Binding sorbitol dehydrogenase from Gammaproteobacteria at this site posed a problem of mixed chemistry: a partner had to cover aliphatic and aromatic side chains while accommodating the polar and charged groups around them. All structures and binding outcomes described here were computed, and none was measured.

Target sequence: MDWLDEFYHLSSALTDYKVVQLKGTGVGEEYLDVLSTIIPQDILSELFDCYRSLKVQNSSKPKEQLIRDAILCDAKLGPVARNIIKMWYLSIWYQMPDDWRQQFGKPNQGSPKYQDVQFVVSRNAYIQGLVWEALGSHPMGAKQPGYGTWSDKPTDKGSVISTAS

Starting binder, a 70-residue helical minibinder: SDALAEAMSLLIELLLKIPNEISEKLADEFVDRGKKYFKENPGDSKEKFAEEVRKIALDVIDKVKAVMNQ

Co-folded model of the target and the binder:
């Protein structure tokens, strides 16, 4: 199972952005690394398996409703999915709820890199959030929107410093 | 775009300064309103998206500031 591919498709369904837009941010691997470090592997696997099953389900209901009912409203999977959405939109991980931690066990110890506490995932993730991708615009400050040749000319692509305009 | 970037930077900074439970509720509000706008207005210009997202961010910023002043 390719969890990165599963993560992009689940994220697309959760955020309403297309997979190509999510990949274009350059931060999807970092978000998956946070999840796989903090969330127990069996729960994360269950989340991806659930989404895969919904994709092939023959239903008259809109896909959005299937995801809401099976994932977002689920006591185990829902809080994880909501944190995925918040990471994509705000670059913030929020500590899992105390009752979730009691019911489903604590998140993995993980590595020293990520702990289950509130934090901004990274400066790059902060700058490359979906707001910039929705604008079809340049990241603020940290990531070049193309290859290095753009740095030789003022363009509407660039760093935290505004694009042309 | 600059105004949106400033609003987003401020929103995130302020969300990190209030108690986590309230911060998460306000973060959820911003995300829910942003997703709703994006889904309901697929034909809007990029400038219209930026303006509306900025308005949502500023409204949530006001709520975060109200929490900070408690």
């Amino acid at each position: 199972m390719d969890w990165l591919d599963e993560f992009y498709h689940l994220s697309s369904a959760l955020t309403d952005y297309k997979v190509v837009q999510l990949k274009g941010t350059g931060v999807g691997e970092e978000y998956l690394d946070v999840l796989s470090t903090i969330i127990p592997q069996d729960i994360l696997s269950e989340l991806f398996d659930c989404y895969r099953s919904l994709k092939v389900q023959n239903s008259s209901k809109p896909k959005e409703q299937l995801i809401r009912d099976a994932i977002l409203c689920d006591a185990k999977l829902g809080p994880v999915a909501r944190n995925i959405i918040k990471m994509w939109y705000l670059s913030i991980w929020y500590q899992m709820p105390d009752d979730w931690r009691q019911q489903f066990g604590k998140p993995n110890q993980g590595s020293p890199k990520y702990q289950d506490v509130q934090f901004v995932v990274s400066r790059n993730a902060y700058i490359q959030g979906l707001v910039w991708e929705a604008l079809g615009s340049h990241p603020m400050g940290a990531k070049q929107p193309g290859y290095g040749t753009w740095s030789d000319k003022p363009t509407d692509k660039g760093s935290v410093i505004s694009t042309a305009s | 775009s600059d105004a949106l970037a400033e609003a987003m930077s401020l929103l995130i900074e302020l969300l990190l300064k209030i108690p986590n439970e309230i911060s998460e509720k306000l973060a959820d509000e911003f995300v829910d309103r942003g997703k709703k706008y994006f889904k309901e207005n697929p034909g809007d210009s990029k400038e219209k998206f930026a303006e509306e997202v900025r308005k949502i961010a500023l409204d949530v910023i006001d709520k975060v500031k109200a929490v900070m002043n408690q």

Each mutant was made from, and compared with, the baseline, meaning the best design so far. Substitutions were carried forward only where stated. Substituted residues belong to the binder, and the partners they touched belong to the target.

## Mutant 1

In p.Phe30Ile + p.Lys35Trp, the phenylalanine had rested on target Leu90, while the lysine had engaged Asp16, Tyr89 and the Leu14 backbone. The mutant was predicted to associate far less readily than the baseline. No reliable pose emerged; losing lysine's salt bridge and hydrogen bond was one possible cause.

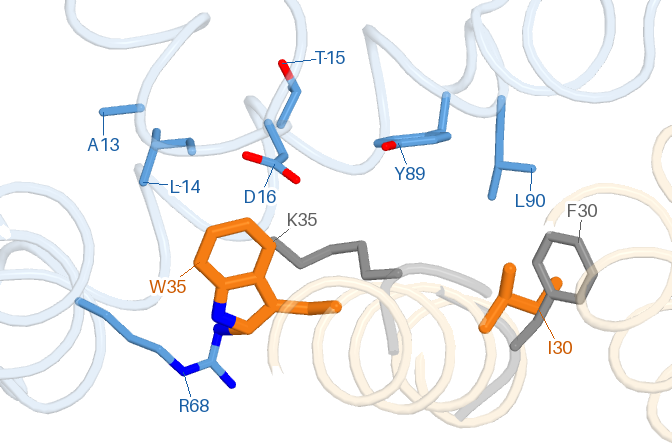
The p.Phe30Ile + p.Lys35Trp sites, with old side chains gray, new ones orange, and target residues including Asp16, Tyr89 and Leu90 blue. Only one of the repeated predictions is pictured each time, with dashes for its possible hydrogen bonds; the text counts only contacts that most of the models share.

## Mutant 2

The pair p.Ile12Val + p.Glu24Lys altered an isoleucine lying against target Leu90, Ile92 and Tyr126, and a glutamate touching Tyr94 and salt-bridging Lys86. Predicted binding was sharply down. The binder could not be placed confidently, perhaps owing to reduced hydrophobic coverage, repulsion from Lys86, or both.

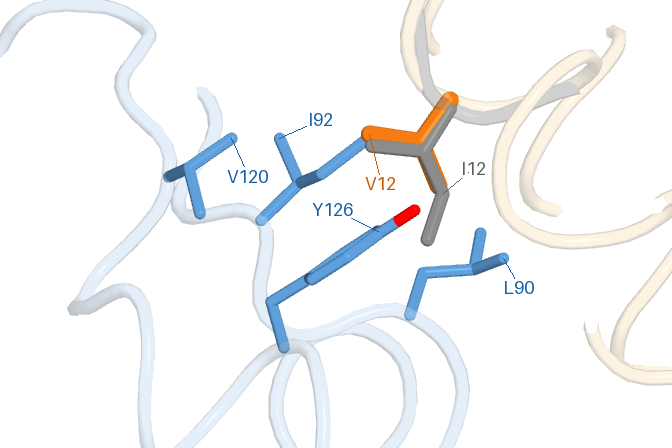
The p.Ile12Val site, overlaid on the earlier pose, with target Leu90, Ile92 and Tyr126.

## Mutant 3

On helix 3, p.Phe49Arg replaced a ring that leaned on target Leu135. With arginine in place, the binder was expected to bind far better, and it became the baseline. Arg49 only grazed Leu135, Gly136 and Ser137, and binder Ala5 left Trp132. These contacts did not explain the gain, though the ring may have fitted poorly.

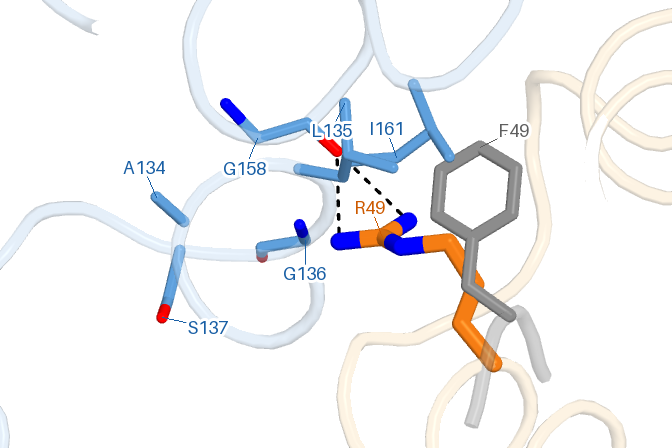
The p.Phe49Arg site with target Leu135, Gly136 and Ser137.

## Mutant 4

Before p.Asn20Tyr + p.Arg49His, the asparagine had touched target Gln118 and the arginine had skimmed Leu135 through Ser137. Modelled association was much weaker. The binder adopted a different pose, with Tyr20 against Glu64 and Arg68 and His49 lacking a steady partner, suggesting that the pair disfavored the earlier arrangement.

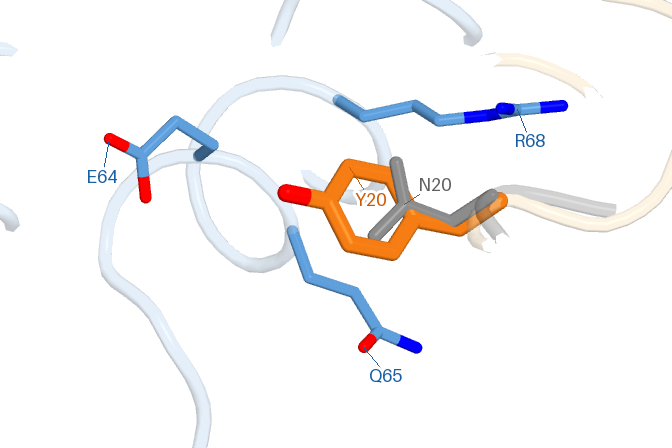
The p.Asn20Tyr site with target Glu64 and Arg68, the old binder overlaid on the new pose.

## Mutant 5

On helix 2, p.Asn20Gln + p.Phe38Arg changed residues then touching target Gln118 and Leu135, respectively. Computed binding rose substantially, and both substitutions were kept. Gln20 now also reached Tyr94 and Gln95, hydrogen-bonding to the latter's backbone, while Arg38 lay against and hydrogen-bonded to Tyr17. Long polar side chains apparently suited these loops, although their contributions were not separated.

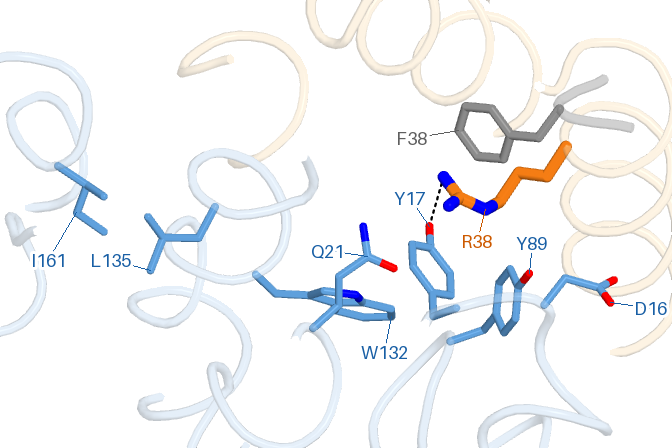
The p.Phe38Arg site with target Asp16, Tyr17 and Leu135.

## Mutant 6

With p.Met8Val + p.Arg38Ile, a methionine brushing target Tyr89, Leu90 and Tyr126 was replaced alongside the arginine bonded to Tyr17. The mutant was expected to bind about as well as the baseline. In a shifted pose, Val8 met Val131 and Trp132, while Ile38 scarcely reached Ala134. New packing may have offset the lost hydrogen bond.

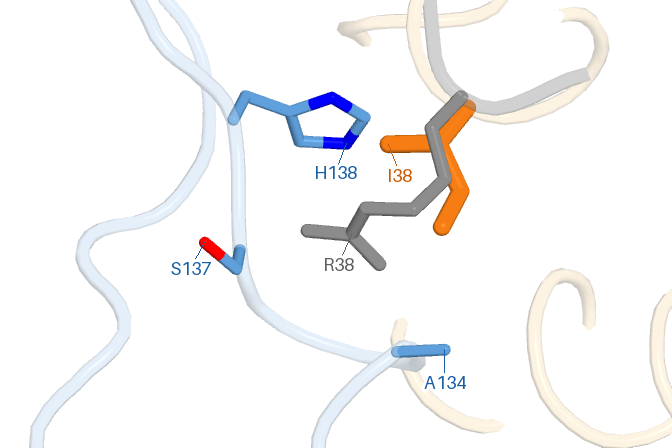
The p.Arg38Ile site with target Ala134 and His138, the old binder overlaid on the new pose.

## Mutant 7

The substitution p.Lys39Glu reversed a charge that had paired with target Glu64. The mutant was predicted to associate less readily. Glu39 found no stable partner, the pose shifted, and binder Arg38 lost its hydrogen bond to Tyr17. Exchanging attraction for repulsion was the likely cause.

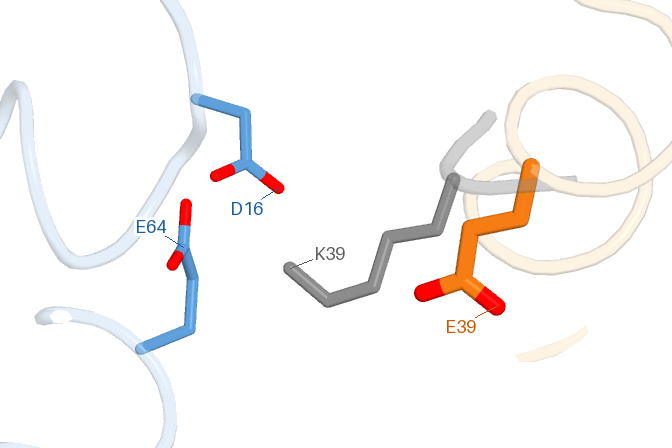
The p.Lys39Glu site with target Asp16 and Glu64.

## Mutant 8

In p.Asp28Gln + p.Arg38Lys, the aspartate had salt-bridged target Lys86 and the arginine had hydrogen-bonded to Tyr17. Predicted binding was down. Gln28 held Lys86 by a hydrogen bond instead, and Lys38 merely rested against Asp16 and Tyr17. Either weakened polar interaction could have been responsible.

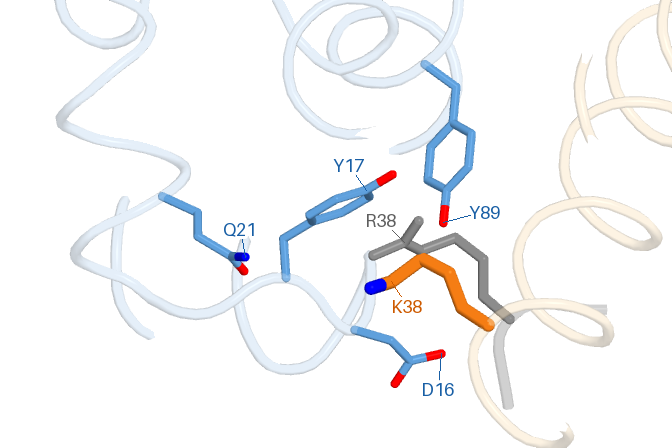
The p.Arg38Lys site with target Asp16 and Tyr17.

## Mutant 9

The pair p.Gln20Asn + p.Glu24Phe shortened the amide touching target Tyr94, Gln95 and Gln118, and replaced an acidic partner of Lys86. With both in place, the binder was expected to bind far worse. No dependable pose resulted. Asparagine may have fallen short of the Gln95 backbone, and phenylalanine may have crowded Tyr94.

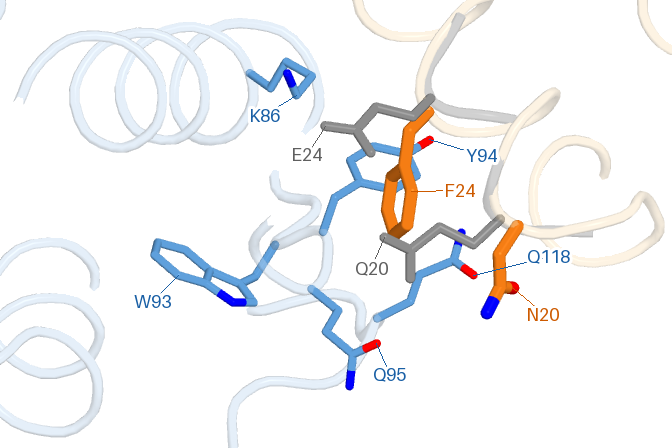
The p.Gln20Asn + p.Glu24Phe sites, overlaid on the earlier pose, with target Lys86, Tyr94 and Gln95.

## Mutant 10

Near the amino terminus, p.Asp2Ser changed a residue without lasting target contact. The mutant was modelled as associating about as readily as the baseline. The pose shifted, but Ser2 likewise engaged nothing steadily, consistent with a position outside the interface.

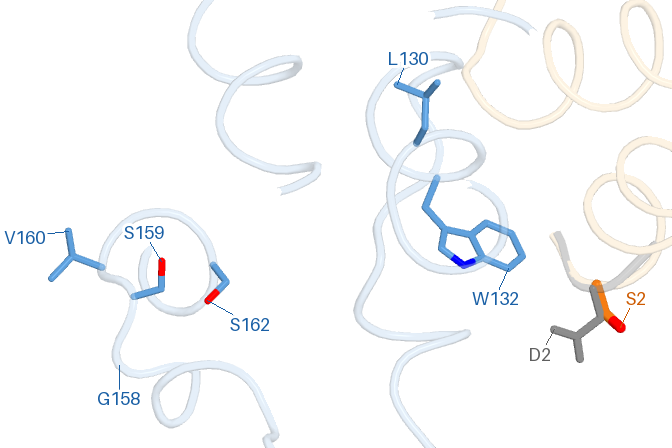
The p.Asp2Ser site with target Leu130 and Trp132.

## Mutant 11

Before p.Ile12Met + p.Ala27Leu, the isoleucine had touched target Leu90, Ile92 and Tyr126, and the alanine Tyr94. Computed binding fell. Met12 traded Tyr126 for Val120 and Leu27 added Lys86 and Leu90, but binder Ser23 lost its backbone hydrogen bond to Tyr94. Extra bulk possibly disturbed a close fit.

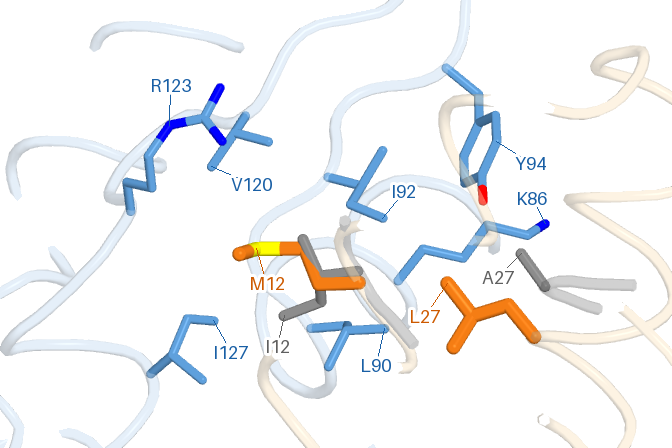
The p.Ile12Met + p.Ala27Leu sites with target Leu90, Ile92 and Tyr94.

## Mutant 12

The substitution p.Gln20Arg replaced the amide bonded to the backbone of target Gln95. With arginine there, expected binding was about the same. Arg20 hydrogen-bonded to Gln95 and touched Gln118, suggesting that another long donor could serve.

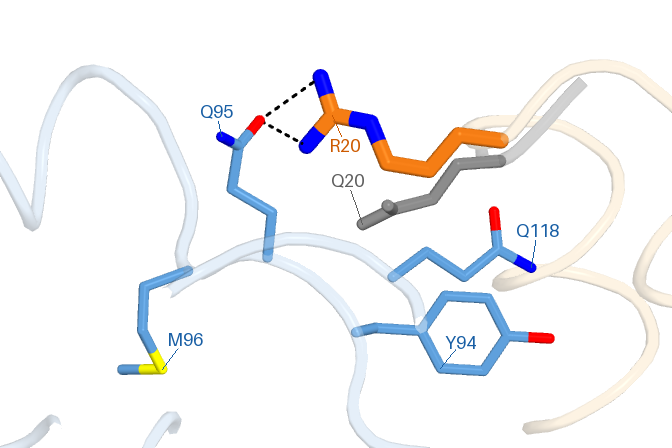
The p.Gln20Arg site with target Tyr94, Gln95 and Gln118.

## Mutant 13

On helix 1, p.Leu4Glu + p.Leu15Lys replaced two leucines, the first then lacking steady contact and the second covering target Leu90 and Ile92. The mutant was predicted to associate far less readily. Its pose was uncertain. Burying lysine against hydrocarbon was plausibly costly, though Glu4 may also have contributed.

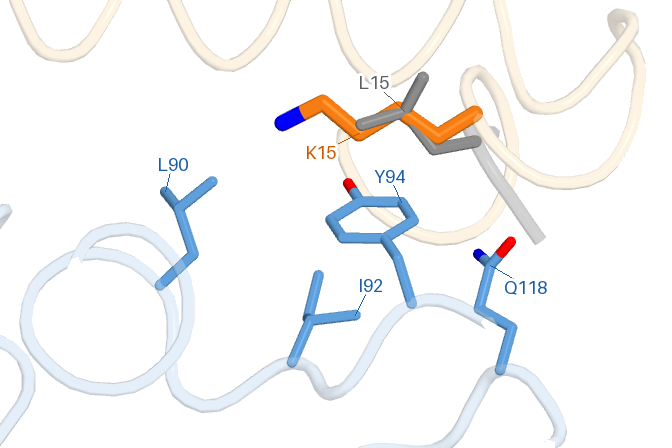
The p.Leu15Lys site with target Leu90 and Ile92.

## Mutant 14

The pair p.Gln20Thr + p.Arg38Glu changed the hydrogen-bond partners of target Gln95 and Tyr17. Predicted binding dropped steeply. In a shifted pose, Thr20 bonded to Gln118 instead, and Glu38 had no persistent contact. Threonine probably lacked reach, and glutamate may have been repelled by target Asp16.

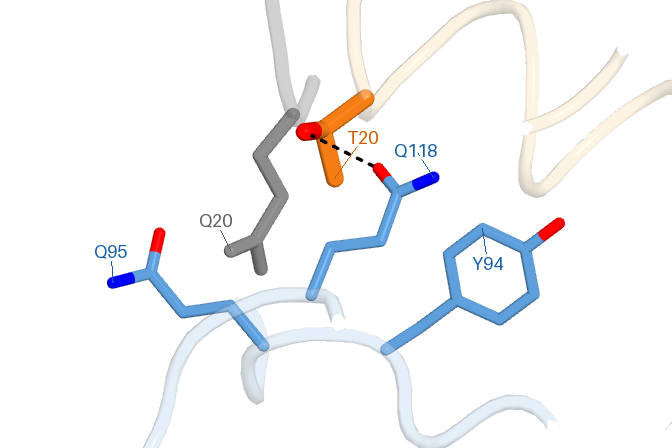
The p.Gln20Thr site with target Gln95 and Gln118.

## Mutant 15

In p.Asp2Lys + p.Arg49Met, the aspartate had no regular partner and the arginine only brushed target Gly136 and Ser137. With both in place, the binder was expected to bind much as before. The pose shifted and neither new residue made steady contact, suggesting that charge at position 49 was dispensable.

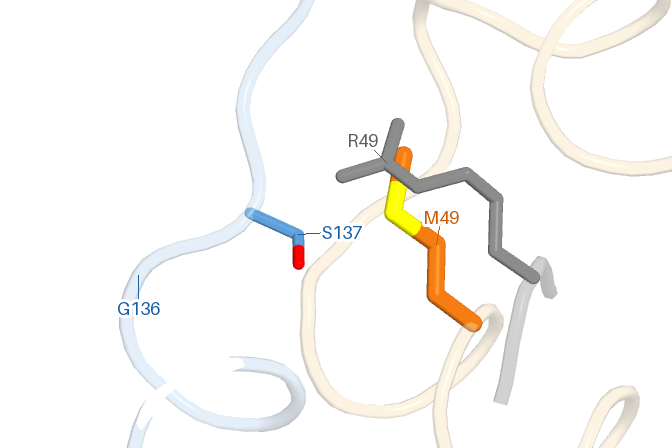
The p.Arg49Met site with target Gly136 and Ser137.

## Mutant 16

Both residues changed by p.Gln20Val + p.Glu24Lys had touched target Tyr94, while bonding to Gln95 and Lys86, respectively. Modelled association was much weaker. The binder docked differently, with Val20 against Gln65 and Arg68 and Lys24 unengaged. Losing a donor while reversing a charge probably undermined the earlier pose.

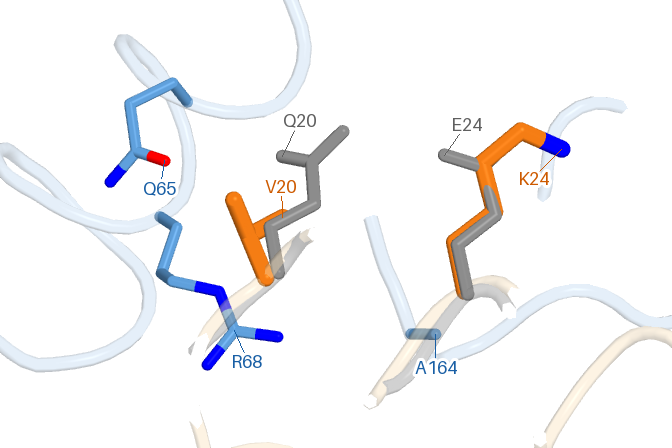
The p.Gln20Val + p.Glu24Lys sites with target Gln65 and Arg68, the old binder overlaid on the new pose.

## Mutant 17

Before p.Leu16Gln + p.Gly34Val, the leucine had rested on target Gln118 and Val120, and the glycine had hardly reached Tyr89. Predicted binding was up, and this mutant became the baseline. Gln16 retained Val120 and hydrogen-bonded to Gln118, Val34 settled against Tyr89, and binder Ser9 and Glu13 engaged Arg123. Better polar pairing, fuller packing or both could have accounted for the gain.

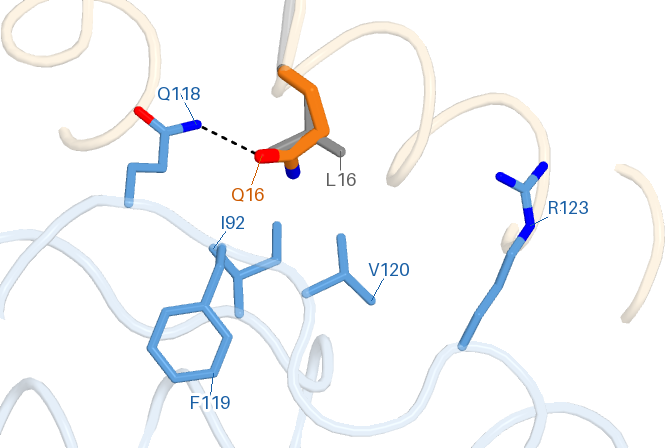
The p.Leu16Gln site with target Gln118, Val120 and Arg123.

## Mutant 18

The pair p.Ala5Met + p.Glu24Ile altered an alanine grazing target Ile127 and the glutamate contacting Lys86 and Tyr94. With these in place, expected binding was essentially unchanged. Met5 lay against Ile127 and Ile24 against Tyr94, perhaps compensating for the salt bridges lost from binder positions 24 and 13.

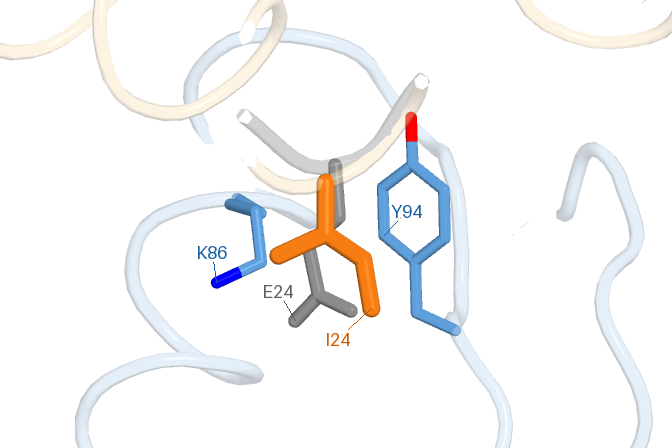
The p.Glu24Ile site with target Lys86 and Tyr94.

## Requirements of the site

The best design was mutant 17, carrying p.Leu16Gln + p.Asn20Gln + p.Gly34Val + p.Phe38Arg + p.Phe49Arg. It was predicted to bind far better than the starting binder, through a confidently modelled interface.

Final sequence: SDALAEAMSLLIELLQKIPQEISEKLADEFVDRVKKYRKENPGDSKEKRAEEVRKIALDVIDKVKAVMNQ

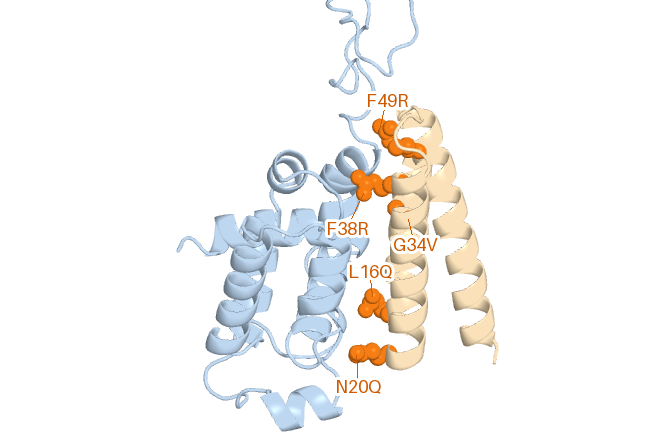
The final complex, with the target pale blue, the binder pale orange, and side chains differing from the start as orange spheres.

The predictions favored a hydrophobic center, with binder Ile12, Leu15 and Phe30 covering the patch around target Leu90 and Ile92, Val31 and Val34 against Tyr89, and the small Ser23 and Ala27 beside Tyr94. Around it they favored long hydrogen-bond donors on the binder: glutamine at 16, glutamine or arginine at 20, and arginine at 38, although isoleucine there was tolerated alongside Val8. Complementary charges completed the rim, with binder Lys35 and Lys39 facing target acids, and Glu24 and Asp28 facing Lys86. Position 24 also accepted isoleucine alongside Met5, and position 2 was permissive.

Single substitutions argued against phenylalanine at binder position 49 and glutamate at 39. Less certainly, because these were tested in pairs, the predictions disfavored lysine at 15 or 24, short or aromatic side chains at 20, added bulk at 27, and an acid at 38.